The target is a GFA family protein from Hyphomicrobiales, possibly a single domain of it, and the binder is a nanobody. The site takes in helical residues, neighbouring strands and loops, and mixes charged with hydrophobic side chains. All structures and outcomes here are computed, and none is measured experimentally.

Target sequence: MSAPHKVSCHCGHIQLEVTAELSEVFECNCSICSRTGFLHWYVPPEAVRLVTERRKLSTYVWRSVTGGQHFCPICGVAVIRTSTQYSPPVSVNARCIEGIDLAALTIHHFDGKNLIP

Starting nanobody: EVQLVESGGGLVQPGGSLRLSCAASGRTSEIHDYAWFRQAPGQEREFVAGIEEFFKIELYADSVRGRFTNSRDNSKNTLYLQMNSLRAEDTAVYYCAASTEGETLYDPPSRDFDYWGQGTLVTVSS

Predicted complex (target, then binder):
Amino acid sequence: MSAPHKVSCHCGHIQLEVTAELSEVFECNCSICSRTGFLHWYVPPEAVRLVTERRKLSTYVWRSVTGGQHFCPICGVAVIRTSTQYSPPVSVNARCIEGIDLAALTIHHFDGKNLIP
Amino acid sequence: EVQLVESGGGLVQPGGSLRLSCAASGRTSEIHDYAWFRQAPGQEREFVAGIEEFFKIELYADSVRGRFTNSRDNSKNTLYLQMNSLRAEDTAVYYCAASTEGETLYDPPSRDFDYWGQGTLVTVSS
Repeated sequence: MSAPHKVSCHCGHIQLEVTAELSEVFECNCSICSRTGFLHWYVPPEAVRLVTERRKLSTYVWRSVTGGQHFCPICGVAVIRTSTQYSPPVSVNARCIEGIDLAALTIHHFDGKNLIP
Repeated sequence: EVQLVESGGGLVQPGGSLRLSCAASGRTSEIHDYAWFRQAPGQEREFVAGIEEFFKIELYADSVRGRFTNSRDNSKNTLYLQMNSLRAEDTAVYYCAASTEGETLYDPPSRDFDYWGQGTLVTVSS
């Protein structure tokens, strides 16, 4: 029933479509999330269609993730994060949803600072 | 242009363990997805476990979750399937498969895989 959400970095180099319900997102206060502002929309991997080839993304990995934070190497915007520690193992940065009204979302706050970041 | 060769199959007792290997050669840098499938006599080939290489997404069929583990040796272009707590119903020919393309991040039940190995037989005697 729902149309796909278009997701992109700032410069348009990275583009995705996500077909999943968008009503709840998660904000984490851990060291990386507090610096990036990444707003987690957890989605199943099959809901994400790659418009842009995956190799156009750059990846930052730190000790507590398995896949990493995937970002545009041109404009620096983080678009996807993946980890086996997530369930589902994919989160999309809701700030990158084209036309998003962040005020309309239910934002849940994690205390990730007291977990291994 | 990608070749896959499975090994590690054999005869094992129920409750035992085996580790399957899938050696990949050729243009392996283009592989996005690996998967293990299995086929028992008289049954259709079924998905067992998979990994998407770029995003490091791992998936498992419900029947093997908690017992089987994917792993990868990046320096050797080899995918492993560690199979623990084996049961008679795990008896099958196991196939390694790989794909260089995909519309989604990973959807192994519906994905067409481009490359397949020859298979390796796993027999769990009751």

Numbering runs sequentially along each chain and follows no antibody scheme. At the start, the binder's CDR1 meets target Arg54 and Arg55, CDR2 spreads from these arginines to a hydrophobic patch around Leu50, and CDR3 runs alongside the target segment from Pro45 to Leu50.

## Step 1: Positions 29 and 104

Ser29Val + Thr104Arg scores far below the starting design. Binder Ser29 hydrogen-bonds through backbone to target Arg55, while Thr104 rests against target Glu46 and Val48. Arginine may be too bulky there despite the nearby acid, but the variant has no reliable modelled pose to show this.

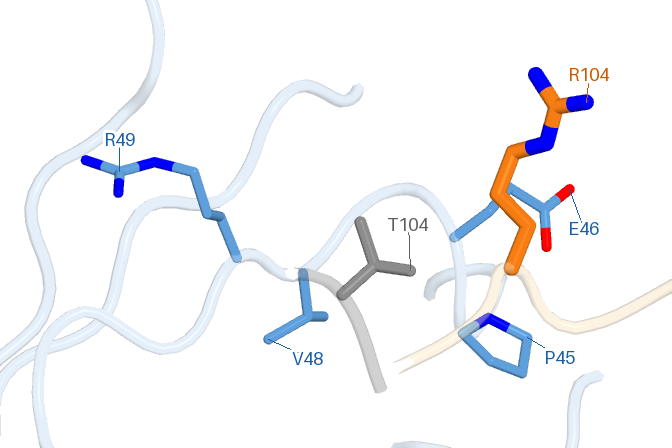
Thr104Arg is overlaid on the earlier pose near target Glu46 and Val48, with the old side chain gray, the new one orange and target residues blue. The close-ups each come from a single predicted structure, whose polar contacts are dashed; the text goes by what most predictions agree on, which may be fewer bonds.

## Step 2: Positions 55 and 105

With Phe55Asp + Leu105Ile, predicted binding is much weaker and the pose uncertain. Binder Phe55 lies against target Leu50, Arg54, Leu57, His70, Ile80 and Thr82, and Leu105 against Pro45, Val48, Leu50 and Val90. Aspartate would bring charge into largely hydrophobic surroundings, and isoleucine moves a branch next to the backbone.

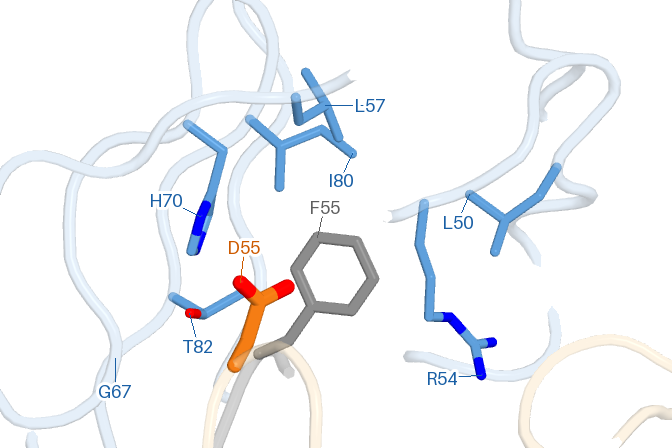
Phe55Asp is overlaid on the earlier pose among target Leu50, Leu57, His70 and Ile80.

## Step 3: Positions 57, 104 and 113

Ile57Val + Thr104Asn + Phe113Tyr is computed to be highly unfavorable, leaving no dependable pose. Valine shortens binder Ile57, which touches target Pro45, Thr82 and Val90, and asparagine offers target Val48 a more polar neighbour. Binder Phe113 has no consistent target contact to lose.

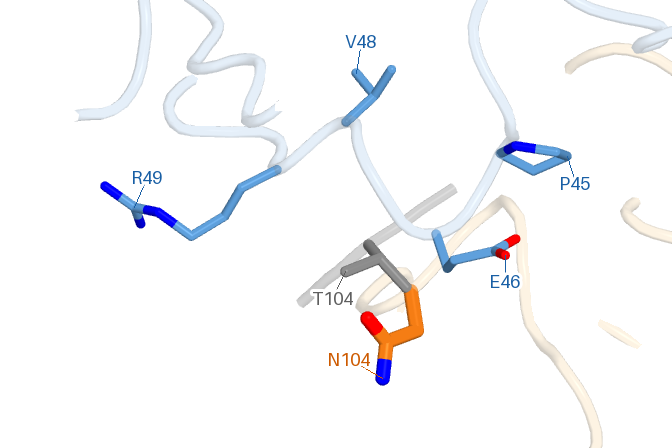
Thr104Asn is overlaid on the earlier pose near target Glu46 and Val48.

## Step 4: Positions 54, 56 and 104

The modelled interaction gets much weaker with Phe54Tyr + Lys56Tyr + Thr104Met. Binder Phe54 sits against target Arg54, Arg55 and Leu57, and Lys56 against Thr66 and Gly67. Each replacement adds bulk, so crowding is plausible, though the pose is too uncertain to locate it.

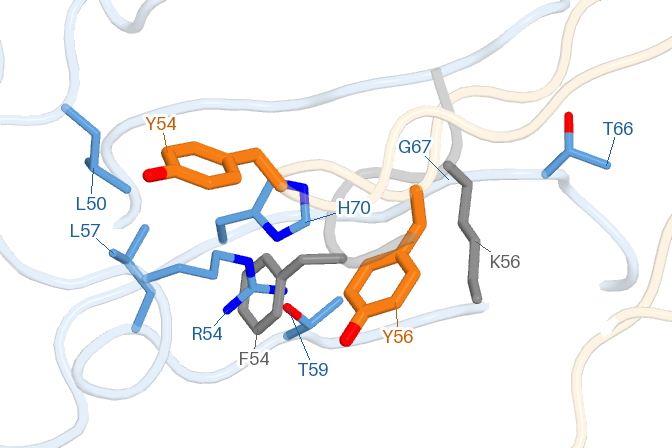
Phe54Tyr + Lys56Tyr is shown near target Arg54, Leu57, Thr66 and Gly67.

## Step 5: Positions 29 and 32

Ser29Asp + His32Asp scores above the starting design. Binder His32 hydrogen-bonds to target Arg54, whereas Asp32 keeps the packing there and forms salt bridges with both Arg54 and Arg55. Binder Asp29 only grazes Arg55. Charge complementarity probably explains the gain, although neither substitution is tested alone. The pair is carried forward as the best design so far.

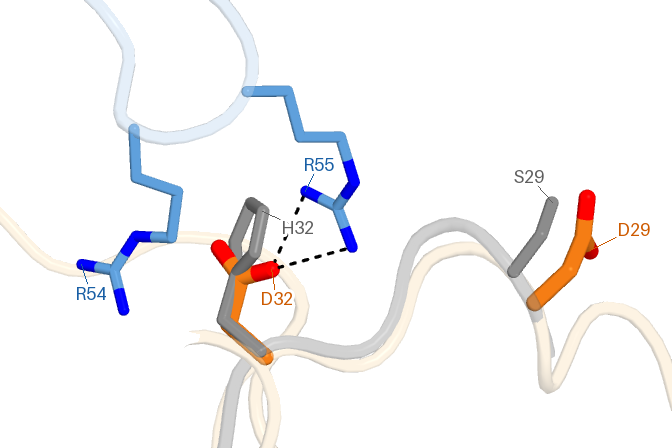
His32Asp + Ser29Asp is shown beside target Arg54 and Arg55.

## Step 6: Positions 32, 105 and 106

Asp32Gln + Leu105Phe + Tyr106Ile falls far below the best design so far, with no trustworthy pose. Glutamine cannot keep the salt bridges of binder Asp32, and phenylalanine may overfill the space around Leu105. Binder Tyr106 bonds to target Glu46 backbone to backbone, which isoleucine could in principle preserve.

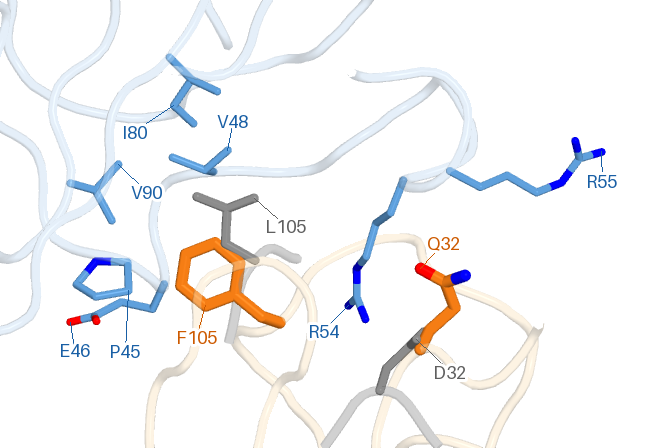
Leu105Phe + Asp32Gln is shown with target Pro45, Val48, Arg54 and Arg55.

## Step 7: Positions 102, 104 and 106

Predicted binding is far weaker for Gly102Ala + Thr104Arg + Tyr106Arg, and the pose is unresolved. In the best design so far, binder Gly102 and Thr104 both make backbone hydrogen bonds to target Arg54. Alanine may restrict the loop's shape, while the added arginines bring positive charge toward a target surface already bearing Arg49 and Arg54.

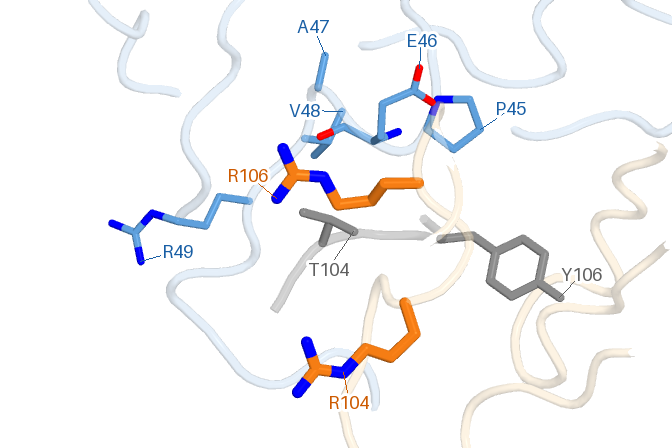
Thr104Arg + Tyr106Arg is overlaid on the earlier pose near target Glu46, Val48 and Arg49.

## Step 8: Positions 52 and 54

Glu52Arg + Phe54Leu is computed to be strongly unfavorable, and no convincing pose emerges. Binder Glu52 forms a salt bridge with target Arg54, so reversing its charge would likely turn attraction into repulsion. Leucine also removes the ring lying against that arginine.

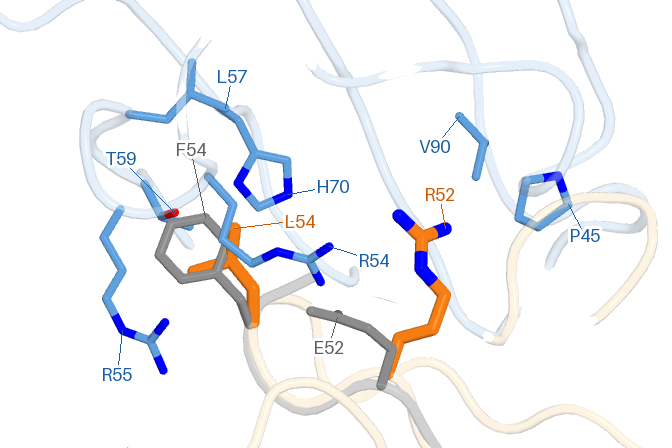
Phe54Leu + Glu52Arg is overlaid on the earlier pose near target Arg54, Arg55 and Leu57.

## Step 9: Positions 31, 32 and 57

Ile31Val + Asp32Gln + Ile57Leu greatly weakens the modelled interaction, leaving its geometry in doubt. Binder Ile31 only brushes target Arg55. The likelier causes are the lost charge at binder position 32 and the reshaped side chain facing target Pro45, Thr82 and Val90.

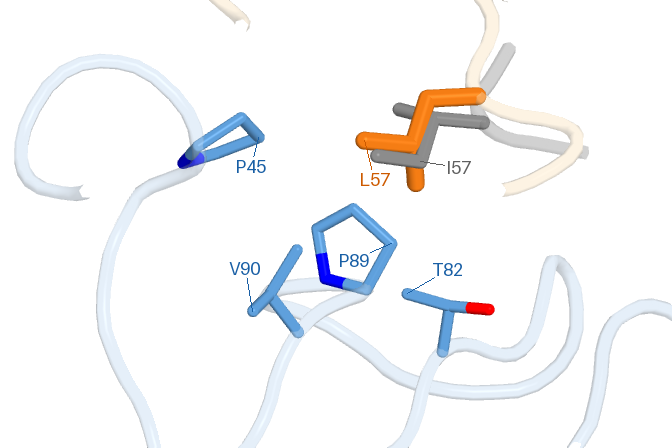
Ile57Leu is shown near target Pro45, Thr82 and Val90.

## Step 10: Positions 32, 57 and 106

Asp32Asn + Ile57Lys + Tyr106Phe scores far below the best design so far and cannot be placed reliably. Asparagine keeps the size of binder Asp32 without its charge, and lysine puts a charge where Ile57 makes hydrophobic contacts. Removing the hydroxyl of binder Tyr106 need not disturb its backbone bond.

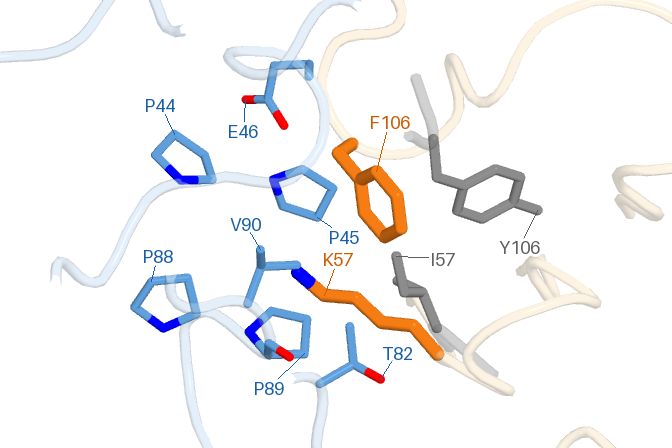
Ile57Lys + Tyr106Phe is overlaid on the earlier pose near target Pro45, Glu46, Thr82 and Val90.

## Step 11: Positions 56, 105 and 107

Predicted binding is weaker with Lys56Asn + Leu105Val + Asp107Ala. Binder Val105 keeps the backbone bond to target Val48 but no longer reaches Leu50 or Val90. Binder Asn56 trades a glancing contact with target Thr84 for a hydrogen bond to the Thr66 backbone, and Ala107 still touches Glu46. The lost hydrophobic packing may outweigh the new bond.

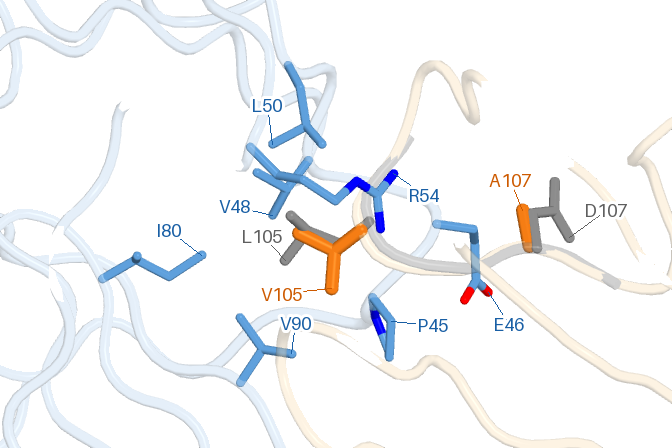
Leu105Val + Asp107Ala is shown near target Glu46, Val48, Leu50 and Val90.

## Step 12: Positions 54 and 55

For Phe54Asp + Phe55Trp, the modelled interaction is much weaker and no pose is credible. Aspartate might attract the target arginines, but gives up the packing of binder Phe54 against Leu57. Tryptophan may be too large for the space Phe55 occupies.

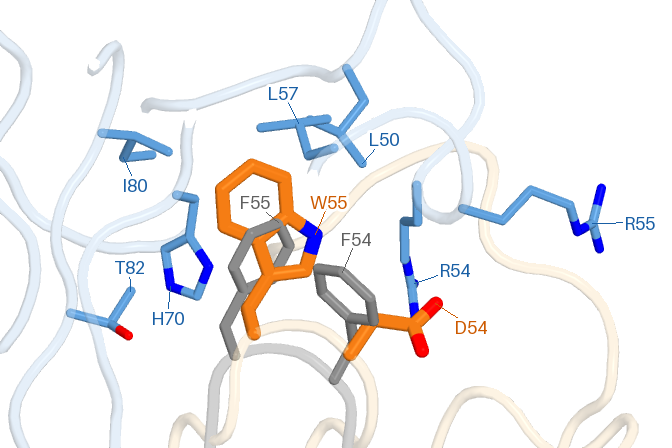
Phe55Trp + Phe54Asp is shown among target Leu50, Arg54, Arg55, Leu57 and His70.

## Step 13: Positions 104 and 105

Thr104Leu + Leu105Phe is computed to be very unfavorable, with an indeterminate pose. Both binder side chains grow where CDR3 lies close against target Val48. They may push the loop away and break the backbone bond between binder position 105 and that valine.

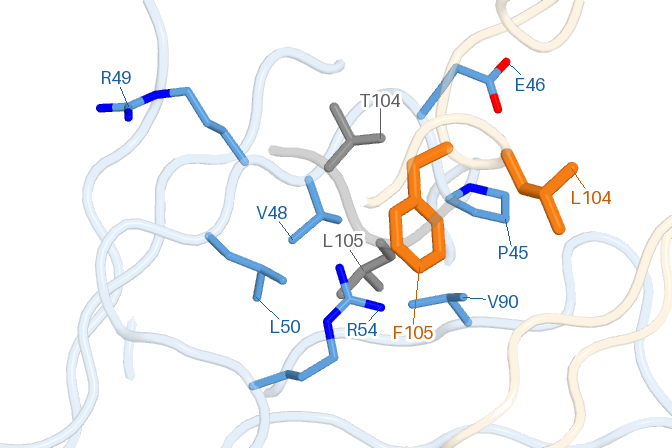
Leu105Phe + Thr104Leu is overlaid on the earlier pose near target Pro45, Val48, Leu50 and Val90.

## Step 14: Positions 31, 54 and 58

Predicted binding is stronger with Ile31Leu + Phe54Ile + Glu58Ile, which becomes the best design so far. Binder Ile58 settles against target Thr84, where Glu58 had no lasting contact, and binder Leu59 reaches Pro89. Binder Leu31 still only skims target Arg55, Ile54 loses Leu57, and Asp32 loses its salt bridge to Arg54. The new hydrophobic contacts may outweigh these losses, but no single substitution can be credited.

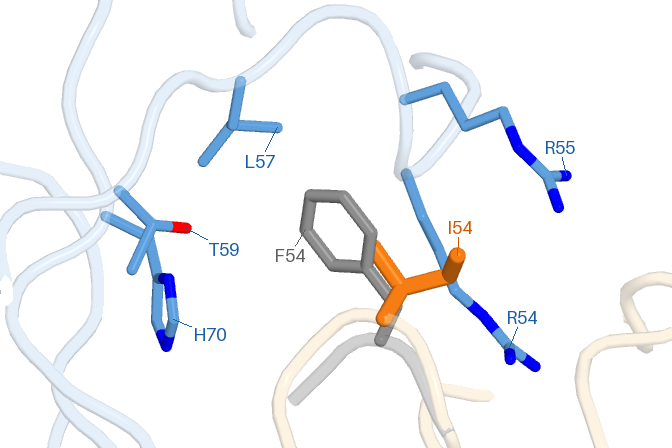
Phe54Ile is shown near target Arg54, Arg55 and Leu57.

## Step 15: Positions 54 and 106

Ile54Phe + Tyr106Phe scores above the best design so far and replaces it. The restored binder Phe54 regains target Leu57, while Phe106 keeps the backbone bond to Glu46. Binder Glu101 gains a salt bridge to target Arg54 as Asp33 loses one, and Thr104 recovers its contacts with Val48 and Arg54. Fuller packing may help, though the two substitutions cannot be separated.

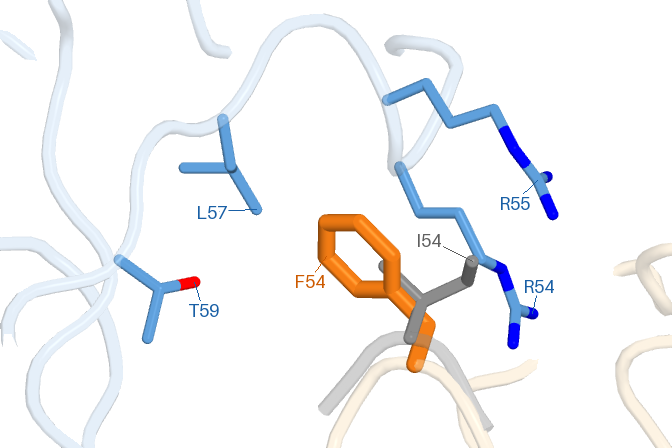
Ile54Phe is shown near target Arg54, Arg55 and Leu57.

## Step 16: Positions 52, 54 and 107

With Glu52Gln + Phe54Val + Asp107Leu, predicted binding is far weaker. Binder Gln52 touches target Arg54 without the former salt bridge. Binder Val54 gains a backbone bond to target Thr59 but loses Leu57, Leu107 leaves Glu46, and the neighbouring Phe55 loses its hold on Thr82. Together these changes suggest a loosened CDR2.

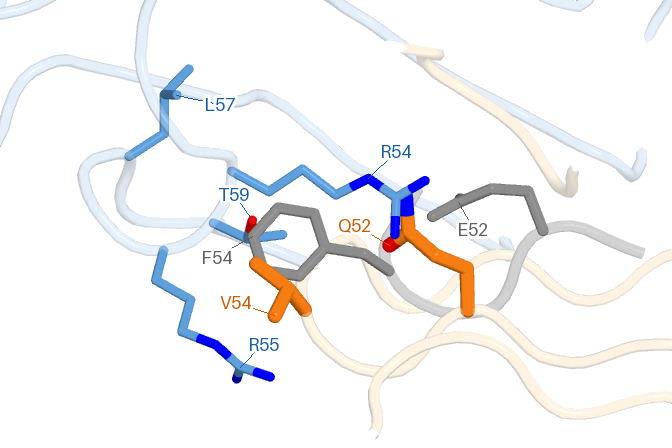
Phe54Val + Glu52Gln is shown near target Arg54, Arg55, Leu57 and Thr59.

## What the target wants

The best design overall comes from step 15 and differs from the start by Ser29Asp + Ile31Leu + His32Asp + Glu58Ile + Tyr106Phe. It scores far above the start, and its interface is predicted with confidence.

Final nanobody: EVQLVESGGGLVQPGGSLRLSCAASGRTDELDDYAWFRQAPGQEREFVAGIEEFFKIILYADSVRGRFTNSRDNSKNTLYLQMNSLRAEDTAVYYCAASTEGETLFDPPSRDFDYWGQGTLVTVSS

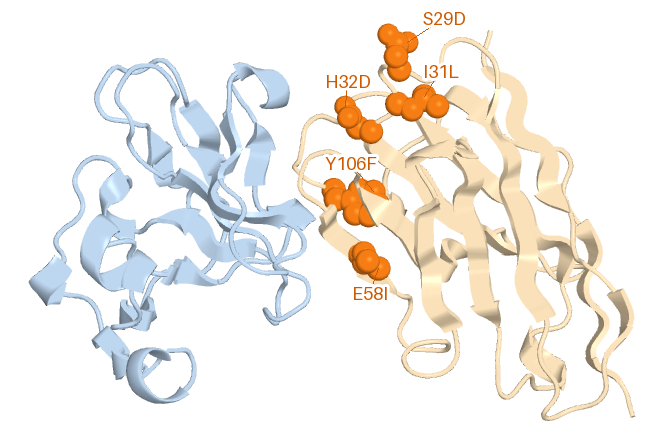
The final complex is shown with the target pale blue, the binder pale orange and the side chains that differ from the start as orange spheres.

The predictions favor acidic residues at binder positions 32, 52 and 101, facing target Arg54 and Arg55. They also favor hydrophobic side chains of matched size: Phe55 against target Leu50, Leu57 and His70, Ile57 against Pro45 and Val90, and Leu105 against Val48, Leu50 and Val90. Binder Phe54 reaches target Leu57, although isoleucine is tolerated there, and Ile58 adds packing on Thr84. Binder residues 103, 105 and 106 pair their backbones with the target's, with the small Thr104 between them.

The models argue against neutralizing or reversing the acids at binder positions 32 and 52, charging positions 55 or 57, enlarging positions 55, 104 or 105, and shortening Leu105. Because every step combines substitutions, these preferences remain inferences about individual positions.